The starting design is an 84-residue helical minibinder set against cysteine dioxygenase from Rhodospirillales.

Target sequence, possibly one domain of the enzyme: MTVTLESLCDDLRTALKDGESATSLENVRTLVEQALRDENFMTTVMRGRTPPPERVVLFEDPDLGFCVCAHIYEGEKIGGPHDHGPTWAVYGQAEGETVMTDWRIVRPAADGNPALVEETKRYTLKPGDAHAYPTGAVHAPIRYGSTLLLRIEGKNTDKVARTPIEVAA

Starting binder: QEYYMQDVLGDMFRTMDRASPEVQAAFEAALDLVYFAKPFDDADAARLVELLERIVENDPETARYFADRGLSPDELVRNHALEQ

Backbone model:
Amino acid sequence: MTVTLESLCDDLRTALKDGESATSLENVRTLVEQALRDENFMTTVMRGRTPPPERVVLFEDPDLGFCVCAHIYEGEKIGGPHDHGPTWAVYGQAEGETVMTDWRIVRPAADGNPALVEETKRYTLKPGDAHAYPTGAVHAPIRYGSTLLLRIEGKNTDKVARTPIEVAA
Amino acid sequence: QEYYMQDVLGDMFRTMDRASPEVQAAFEAALDLVYFAKPFDDADAARLVELLERIVENDPETARYFADRGLSPDELVRNHALEQ
Repeated sequence: MTVTLESLCDDLRTALKDGESATSLENVRTLVEQALRDENFMTTVMRGRTPPPERVVLFEDPDLGFCVCAHIYEGEKIGGPHDHGPTWAVYGQAEGETVMTDWRIVRPAADGNPALVEETKRYTLKPGDAHAYPTGAVHAPIRYGSTLLLRIEGKNTDKVARTPIEVAA
Repeated sequence: QEYYMQDVLGDMFRTMDRASPEVQAAFEAALDLVYFAKPFDDADAARLVELLERIVENDPETARYFADRGLSPDELVRNHALEQ
């Protein structure tokens, strides 16, 4: 089976026709894993990228609004806990490793106050792994070395505001 | 522990299209709880155990998957709840 950017986007459109659901996110996660295990997709779409830019929008669906992106980081990059605002994301690890941390909401954002969160687990995304983050899921990536990521987003996250978040004491 | 809930559900997902409609419905409900039950309370945990037990009891592929790996629905759900 050969995966191209076009075939991945066609399959994503089918999986996402009814919006975000547990089934659609699991389908997207599976499609990302399949793409990252396909030599044609990796060679023609993913490998060989260097920053700048650190984010490349490969496709944005004009009807459904989902976004297919590559993220490219050279060297160590450690992020704080965040969500994707009003949308979800699926992270696919293409090269390198990411130690992901997941966080629970102790107090939701409200009345001008940030959400308070605390870390609940850590796990490593290795090449070929994909993980789904539903709307509202709080996570923080730790990258000790260079990484390449395929990201599917429910909408282009350049165009959304994240939930204000603070780490609980 | 080596087995995280989303990983287990992902492995199950690969064979679910060959499962009975009843098993597929139970699996979809389990996915909904794992992805969207926030907060994830004791009632959600009890429901998720029931759903996974139903799938294991009624789907030979899943039963074999759990047996081969020493998985139990109770332990898997307990670990998931602690991470929420």

The binder's second helix lays Leu31, Tyr35 and Phe36 around the target's Ala22, with both rings reaching Pro134. From the first helix, Gln6 meets the target's His131 and Ala132, while Phe13 lies on a target helix. In the fifth, Glu83 reaches a target strand. Every structure and binding effect described here, however believable, is computed rather than measured.

## Position 32

In the binder's second helix, Asp32 only grazes the target's Ala22. What comes of changing aspartate 32 to tyrosine?

Prediction: Computed binding is essentially unchanged, and the starting design remains the running best. The tyrosine also just brushes Ala22, so its ring probably finds little to hold.

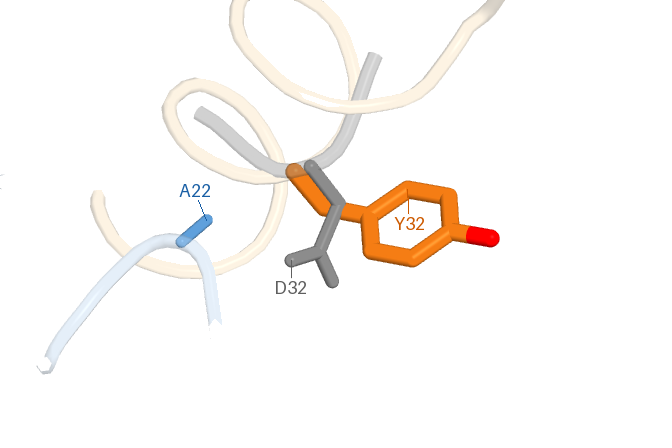
Aspartate 32 to tyrosine beside the target's Ala22, with the old side chain gray, the new one orange and target residues blue. Dashes in these pictures mark polar contacts in a single prediction; the discussion ignores those that don't recur across predictions.

## Positions 35 and 83

Tyr35 rests on the target's Ala22, Ala132 and Pro134 and hydrogen-bonds to Glu26. The binder's Glu83 forms a salt bridge with the target's Lys121 and a backbone hydrogen bond to Thr120. What if we change tyrosine 35 to leucine and glutamate 83 to proline?

Prediction: The modelled interface deteriorates. Leu35 loses Ala132 and Glu26, and Pro83 merely leans on Thr120. Either substitution could be responsible.

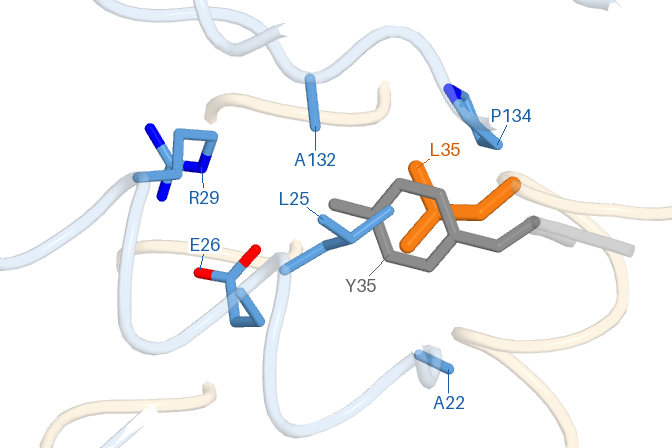
Tyrosine 35 to leucine, with the target's Ala22, Glu26, Ala132 and Pro134.

## Positions 10, 13 and 31

Gly10 skims the target's Glu26 and Arg29, Phe13 covers its Glu26 and Asn27, and Leu31 touches its Ala22. How does the binder take glycine 10 to tyrosine, phenylalanine 13 to asparagine and leucine 31 to arginine?

Prediction: Computed binding goes down sharply, and no reliable placement emerges. Crowding at 10 and lost nonpolar packing at 13 and 31 are all plausible causes.

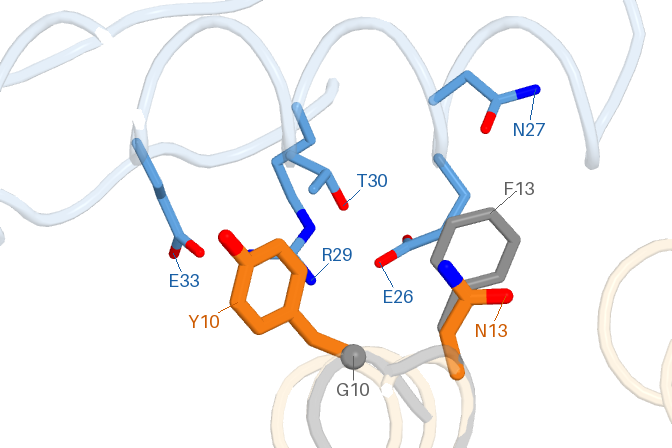
Phenylalanine 13 to asparagine and glycine 10 to tyrosine, overlaid on the earlier pose near the target's Glu26, Asn27 and Arg29.

## Positions 10, 13 and 35

The binder's Gly10, Phe13 and Tyr35 all border the target's Glu26. What follows from glycine 10 to aspartate, phenylalanine 13 to valine and tyrosine 35 to phenylalanine?

Prediction: This variant is a far poorer predicted binder, with no dependable bound arrangement. Placing an acid near Glu26, shrinking residue 13 and removing the tyrosine hydroxyl may each contribute.

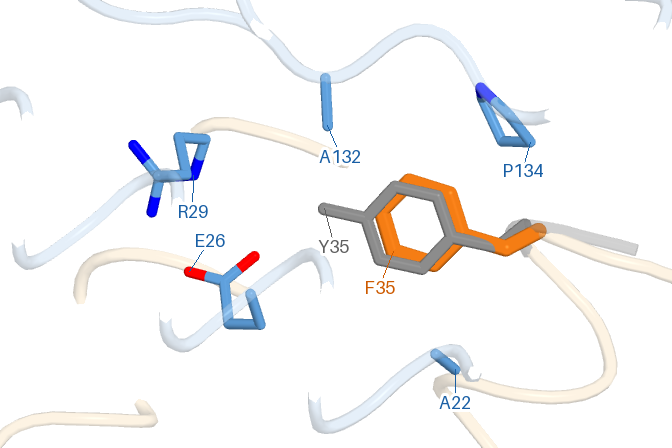
Tyrosine 35 to phenylalanine, superimposed on the earlier pose with the target's Ala22, Glu26 and Pro134.

## Position 31

Leu31 sits against the target's Ala22. Does changing leucine 31 to isoleucine, its isomer, matter?

Prediction: The substitution is predicted to destabilize the complex. Ile31 keeps Ala22 and adds the target's Thr23, so the contacts alone do not explain the decline.

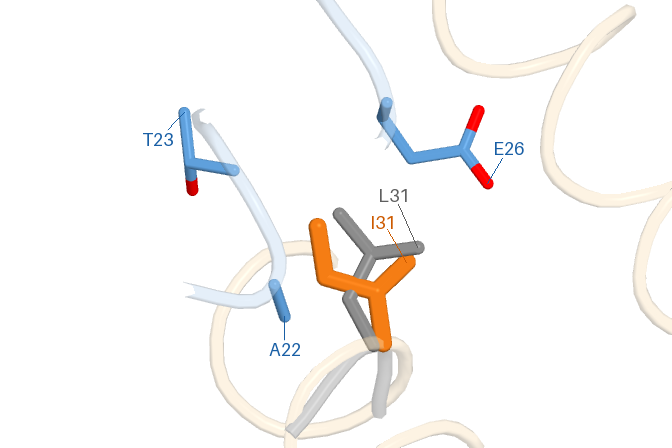
Leucine 31 to isoleucine, with the target's Ala22, Thr23 and Glu26.

## Position 36

Phe36 spreads across the target's Glu20, Ser21, Ala22 and Pro134. What does phenylalanine 36 to leucine do?

Prediction: Computed binding goes down. Leu36 retains only Ala22, although the binder's Lys38 gains a hydrogen bond to the backbone of the target's Thr135. A broad ring seems to cover these loops better than a branched chain.

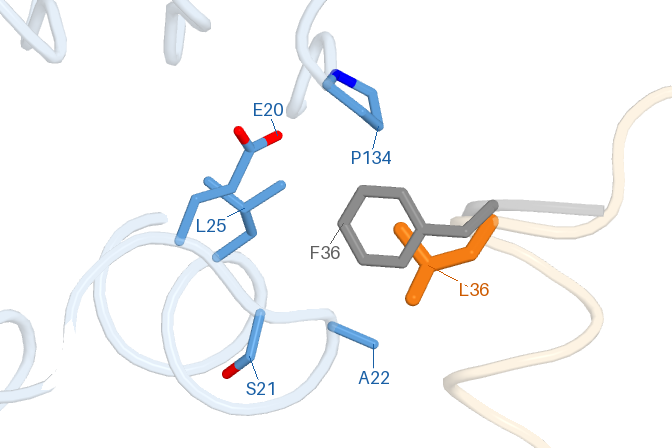
Phenylalanine 36 to leucine, with the target's Glu20, Ser21, Ala22 and Pro134.

## Positions 35 and 36

Both binder rings contact the target's Ala22 and Pro134, with its acidic Glu20 and Glu26 alongside. What about tyrosine 35 to arginine with phenylalanine 36 to tyrosine?

Prediction: The predicted effect is strongly negative, leaving the binder's position uncertain. Any attraction between arginine and Glu26 apparently fails to offset disturbed packing, though neither substitution is tested alone.

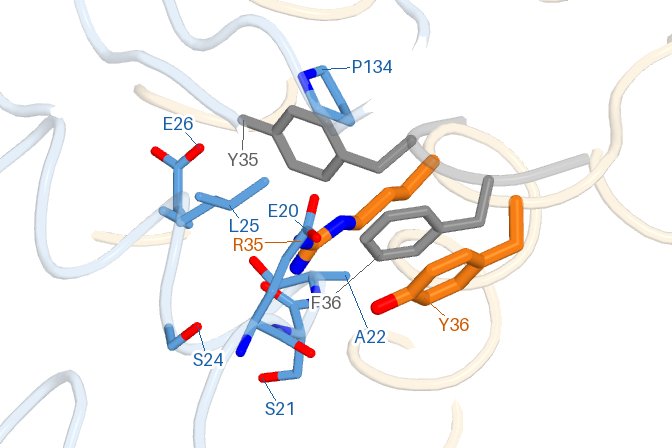
Tyrosine 35 to arginine and phenylalanine 36 to tyrosine, overlaid on the earlier pose by the target's Ala22, Glu26 and Pro134.

## Positions 35 and 36 again

Take the same rings over the target's Ala22 and Pro134. How do tyrosine 35 to glutamate and phenylalanine 36 to arginine fare?

Prediction: Computed binding falls steeply, and no trustworthy arrangement appears. Charges are probably costly to bury against alanine and proline, and Glu35 may also repel the target's Glu26.

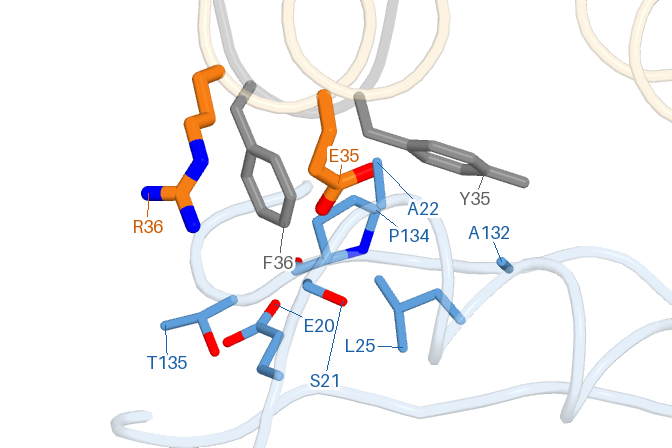
Tyrosine 35 to glutamate and phenylalanine 36 to arginine, placed on the earlier pose with the target's Glu20, Ala22 and Pro134.

## Position 31 again

Return to Leu31 and its contact with the target's Ala22. What happens with leucine 31 to phenylalanine?

Prediction: This substitution is predicted to destabilize the complex severely, and the binder cannot be placed with confidence. Together with the isoleucine result, this suggests that the site needs leucine's shape as well as its nonpolar character.

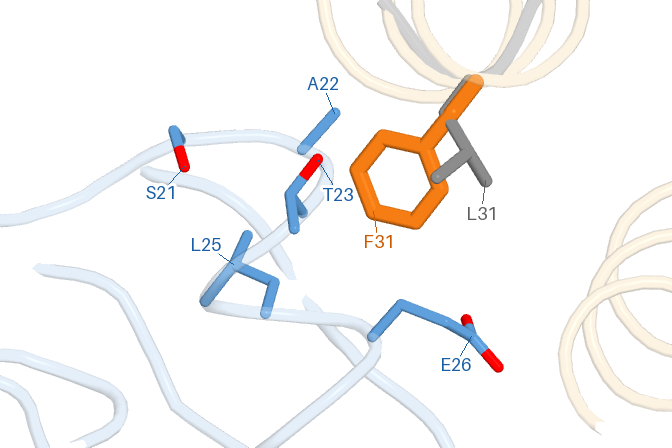
Leucine 31 to phenylalanine, superimposed on the earlier pose beside the target's Ala22, Thr23 and Glu26.

## Position 36 again

Phe36 spans the target's surface from Glu20 across to Pro134. What results from phenylalanine 36 to alanine?

Prediction: The variant is a poorer predicted binder. Ala36 makes no lasting contact, and the binder's Gln6 and Glu83 lose hydrogen bonds, although Gly10 gains one. As with leucine, reduced coverage is the likely cost.

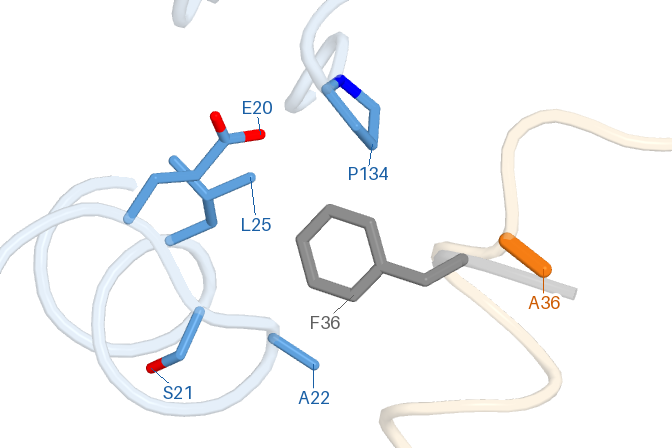
Phenylalanine 36 to alanine, with the target's Glu20, Ser21, Ala22 and Pro134.

## Position 83

Glu83 pairs with the target's Lys121 and bonds through its own backbone to Thr120. What does glutamate 83 to leucine bring?

Prediction: The modelled interface improves greatly, and this variant becomes the running best. Leu83 gives up those interactions and rests against Thr120. An exposed salt bridge may be worth less than nonpolar packing here, though the contacts hardly explain so large a gain.

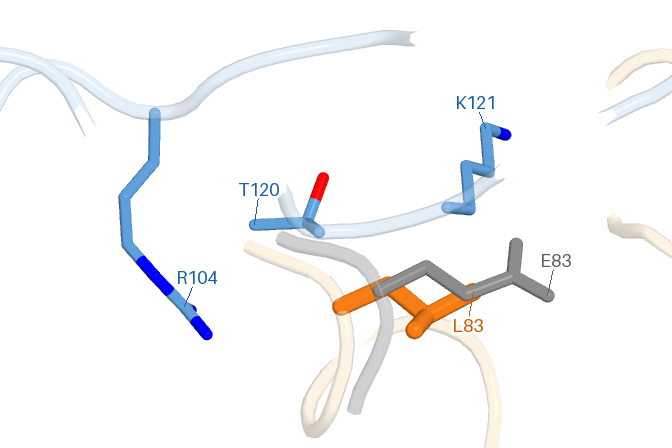
Glutamate 83 to leucine, with the target's Arg104, Thr120 and Lys121.

## Positions 3, 6 and 14

Tyr3, in a binder loop, has no persistent partner. Gln6 hydrogen-bonds to the target's His131 and Ala132 backbone, while Arg14, in the first helix, pairs with the target's Glu33 near its Arg29 and Arg37. What if we add tyrosine 3 to valine, glutamine 6 to arginine and arginine 14 to lysine?

Prediction: Computed binding goes up, and all three substitutions carry forward. Arg6 keeps only the Ala132 bond. Lys14 keeps Glu33 and stays near Arg37 but no longer Arg29. Reduced repulsion may help, but the credit cannot be assigned.

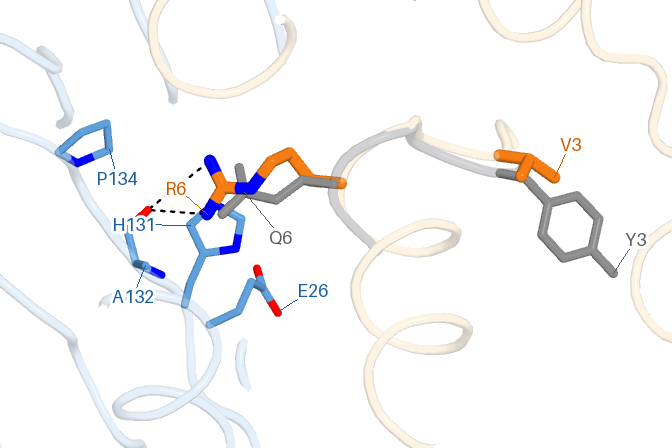
Glutamine 6 to arginine and tyrosine 3 to valine, with the target's Glu26, His131 and Ala132.

## Positions 4 and 82

The binder's loop residue Tyr4 lies on the target's Lys121 and hydrogen-bonds to its Arg122 backbone. In the fifth helix, the backbone of Leu82 bonds to the target's Arg104. Where do tyrosine 4 to phenylalanine and leucine 82 to valine lead?

Prediction: The modelled interface deteriorates badly. Neither new residue holds the target steadily, and the binder's Arg6, Tyr35 and Phe36 also lose contacts. The missing hydroxyl, or valine's poor fit in a helix, may shift the whole binder.

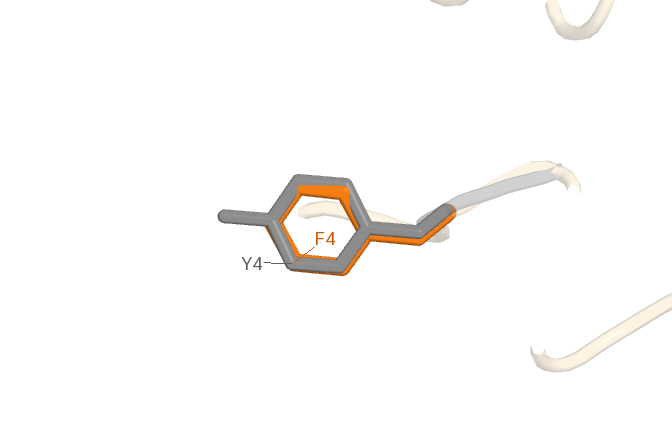
Tyrosine 4 to phenylalanine, with the old binder overlaid on the new pose and no target residue near enough to draw.

## Positions 29 and 82

Ala29, in the binder's second helix, has no regular target contact, and Leu82 uses its backbone to reach the target's Arg104. What is the effect of alanine 29 to glutamate with leucine 82 to arginine?

Prediction: The predicted effect is positive, giving a new running best. Glu29 finds no steady partner and Arg82 keeps the backbone bond, so the contacts leave the gain unexplained.

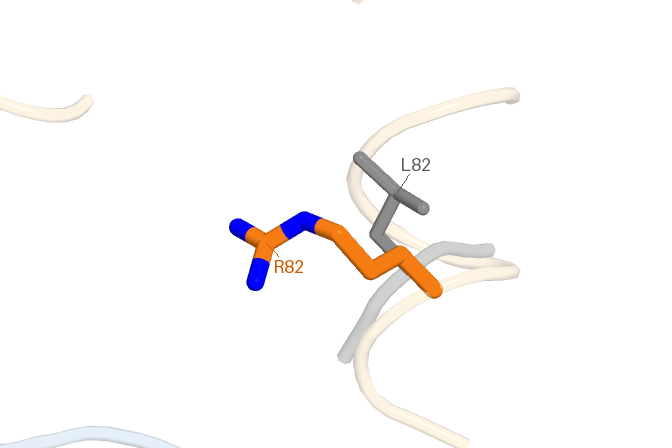
Leucine 82 to arginine, with no target residue close enough to show.

## Positions 6 and 82

Arg6 bonds to the target's Ala132 backbone, and the backbone of Arg82 to the target's Arg104. How do arginine 6 to glutamine and arginine 82 to lysine compare with the running best?

Prediction: The pair makes a poorer predicted binder and is not kept. Both bonds survive, and Gln6 again touches the target's His131, so the contacts offer no clear reason.

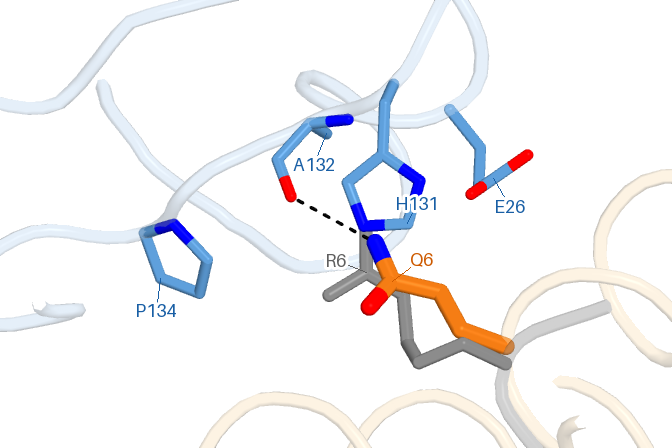
Arginine 6 to glutamine, with the target's Glu26, His131 and Ala132.

## The resulting design

The best design overall: QEVYMRDVLGDMFKTMDRASPEVQAAFEEALDLVYFAKPFDDADAARLVELLERIVENDPETARYFADRGLSPDELVRNHARLQ

A far better predicted binder than the start, it carries tyrosine 3 to valine, glutamine 6 to arginine, arginine 14 to lysine, alanine 29 to glutamate, leucine 82 to arginine and glutamate 83 to leucine.

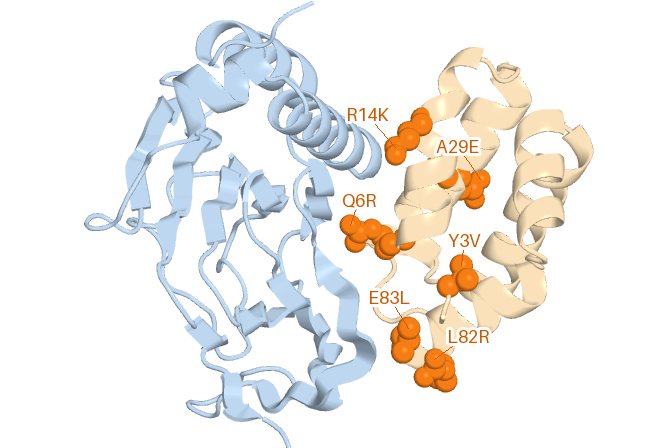
The final complex, with the target pale blue, the binder pale orange and side chains that differ from the start as orange spheres.

What, then, does this target want? Around its Ala22 and Pro134, the predictions favor leucine at binder position 31, a phenylalanine ring at 36 and, on evidence from combined substitutions, a tyrosine at 35 that bonds to the target's Glu26. They strongly favor leucine over glutamate at 83, against the target's Thr120.

The favored design also has a ring at 13, a hydrogen-bonding tyrosine at 4, arginines at 6 and 82, and a lysine at 14 paired with the target's Glu33, although none is tested alone. The predictions argue against reshaping or enlarging residue 31, shrinking residue 36, or putting charges in place of the aromatic pair at 35 and 36.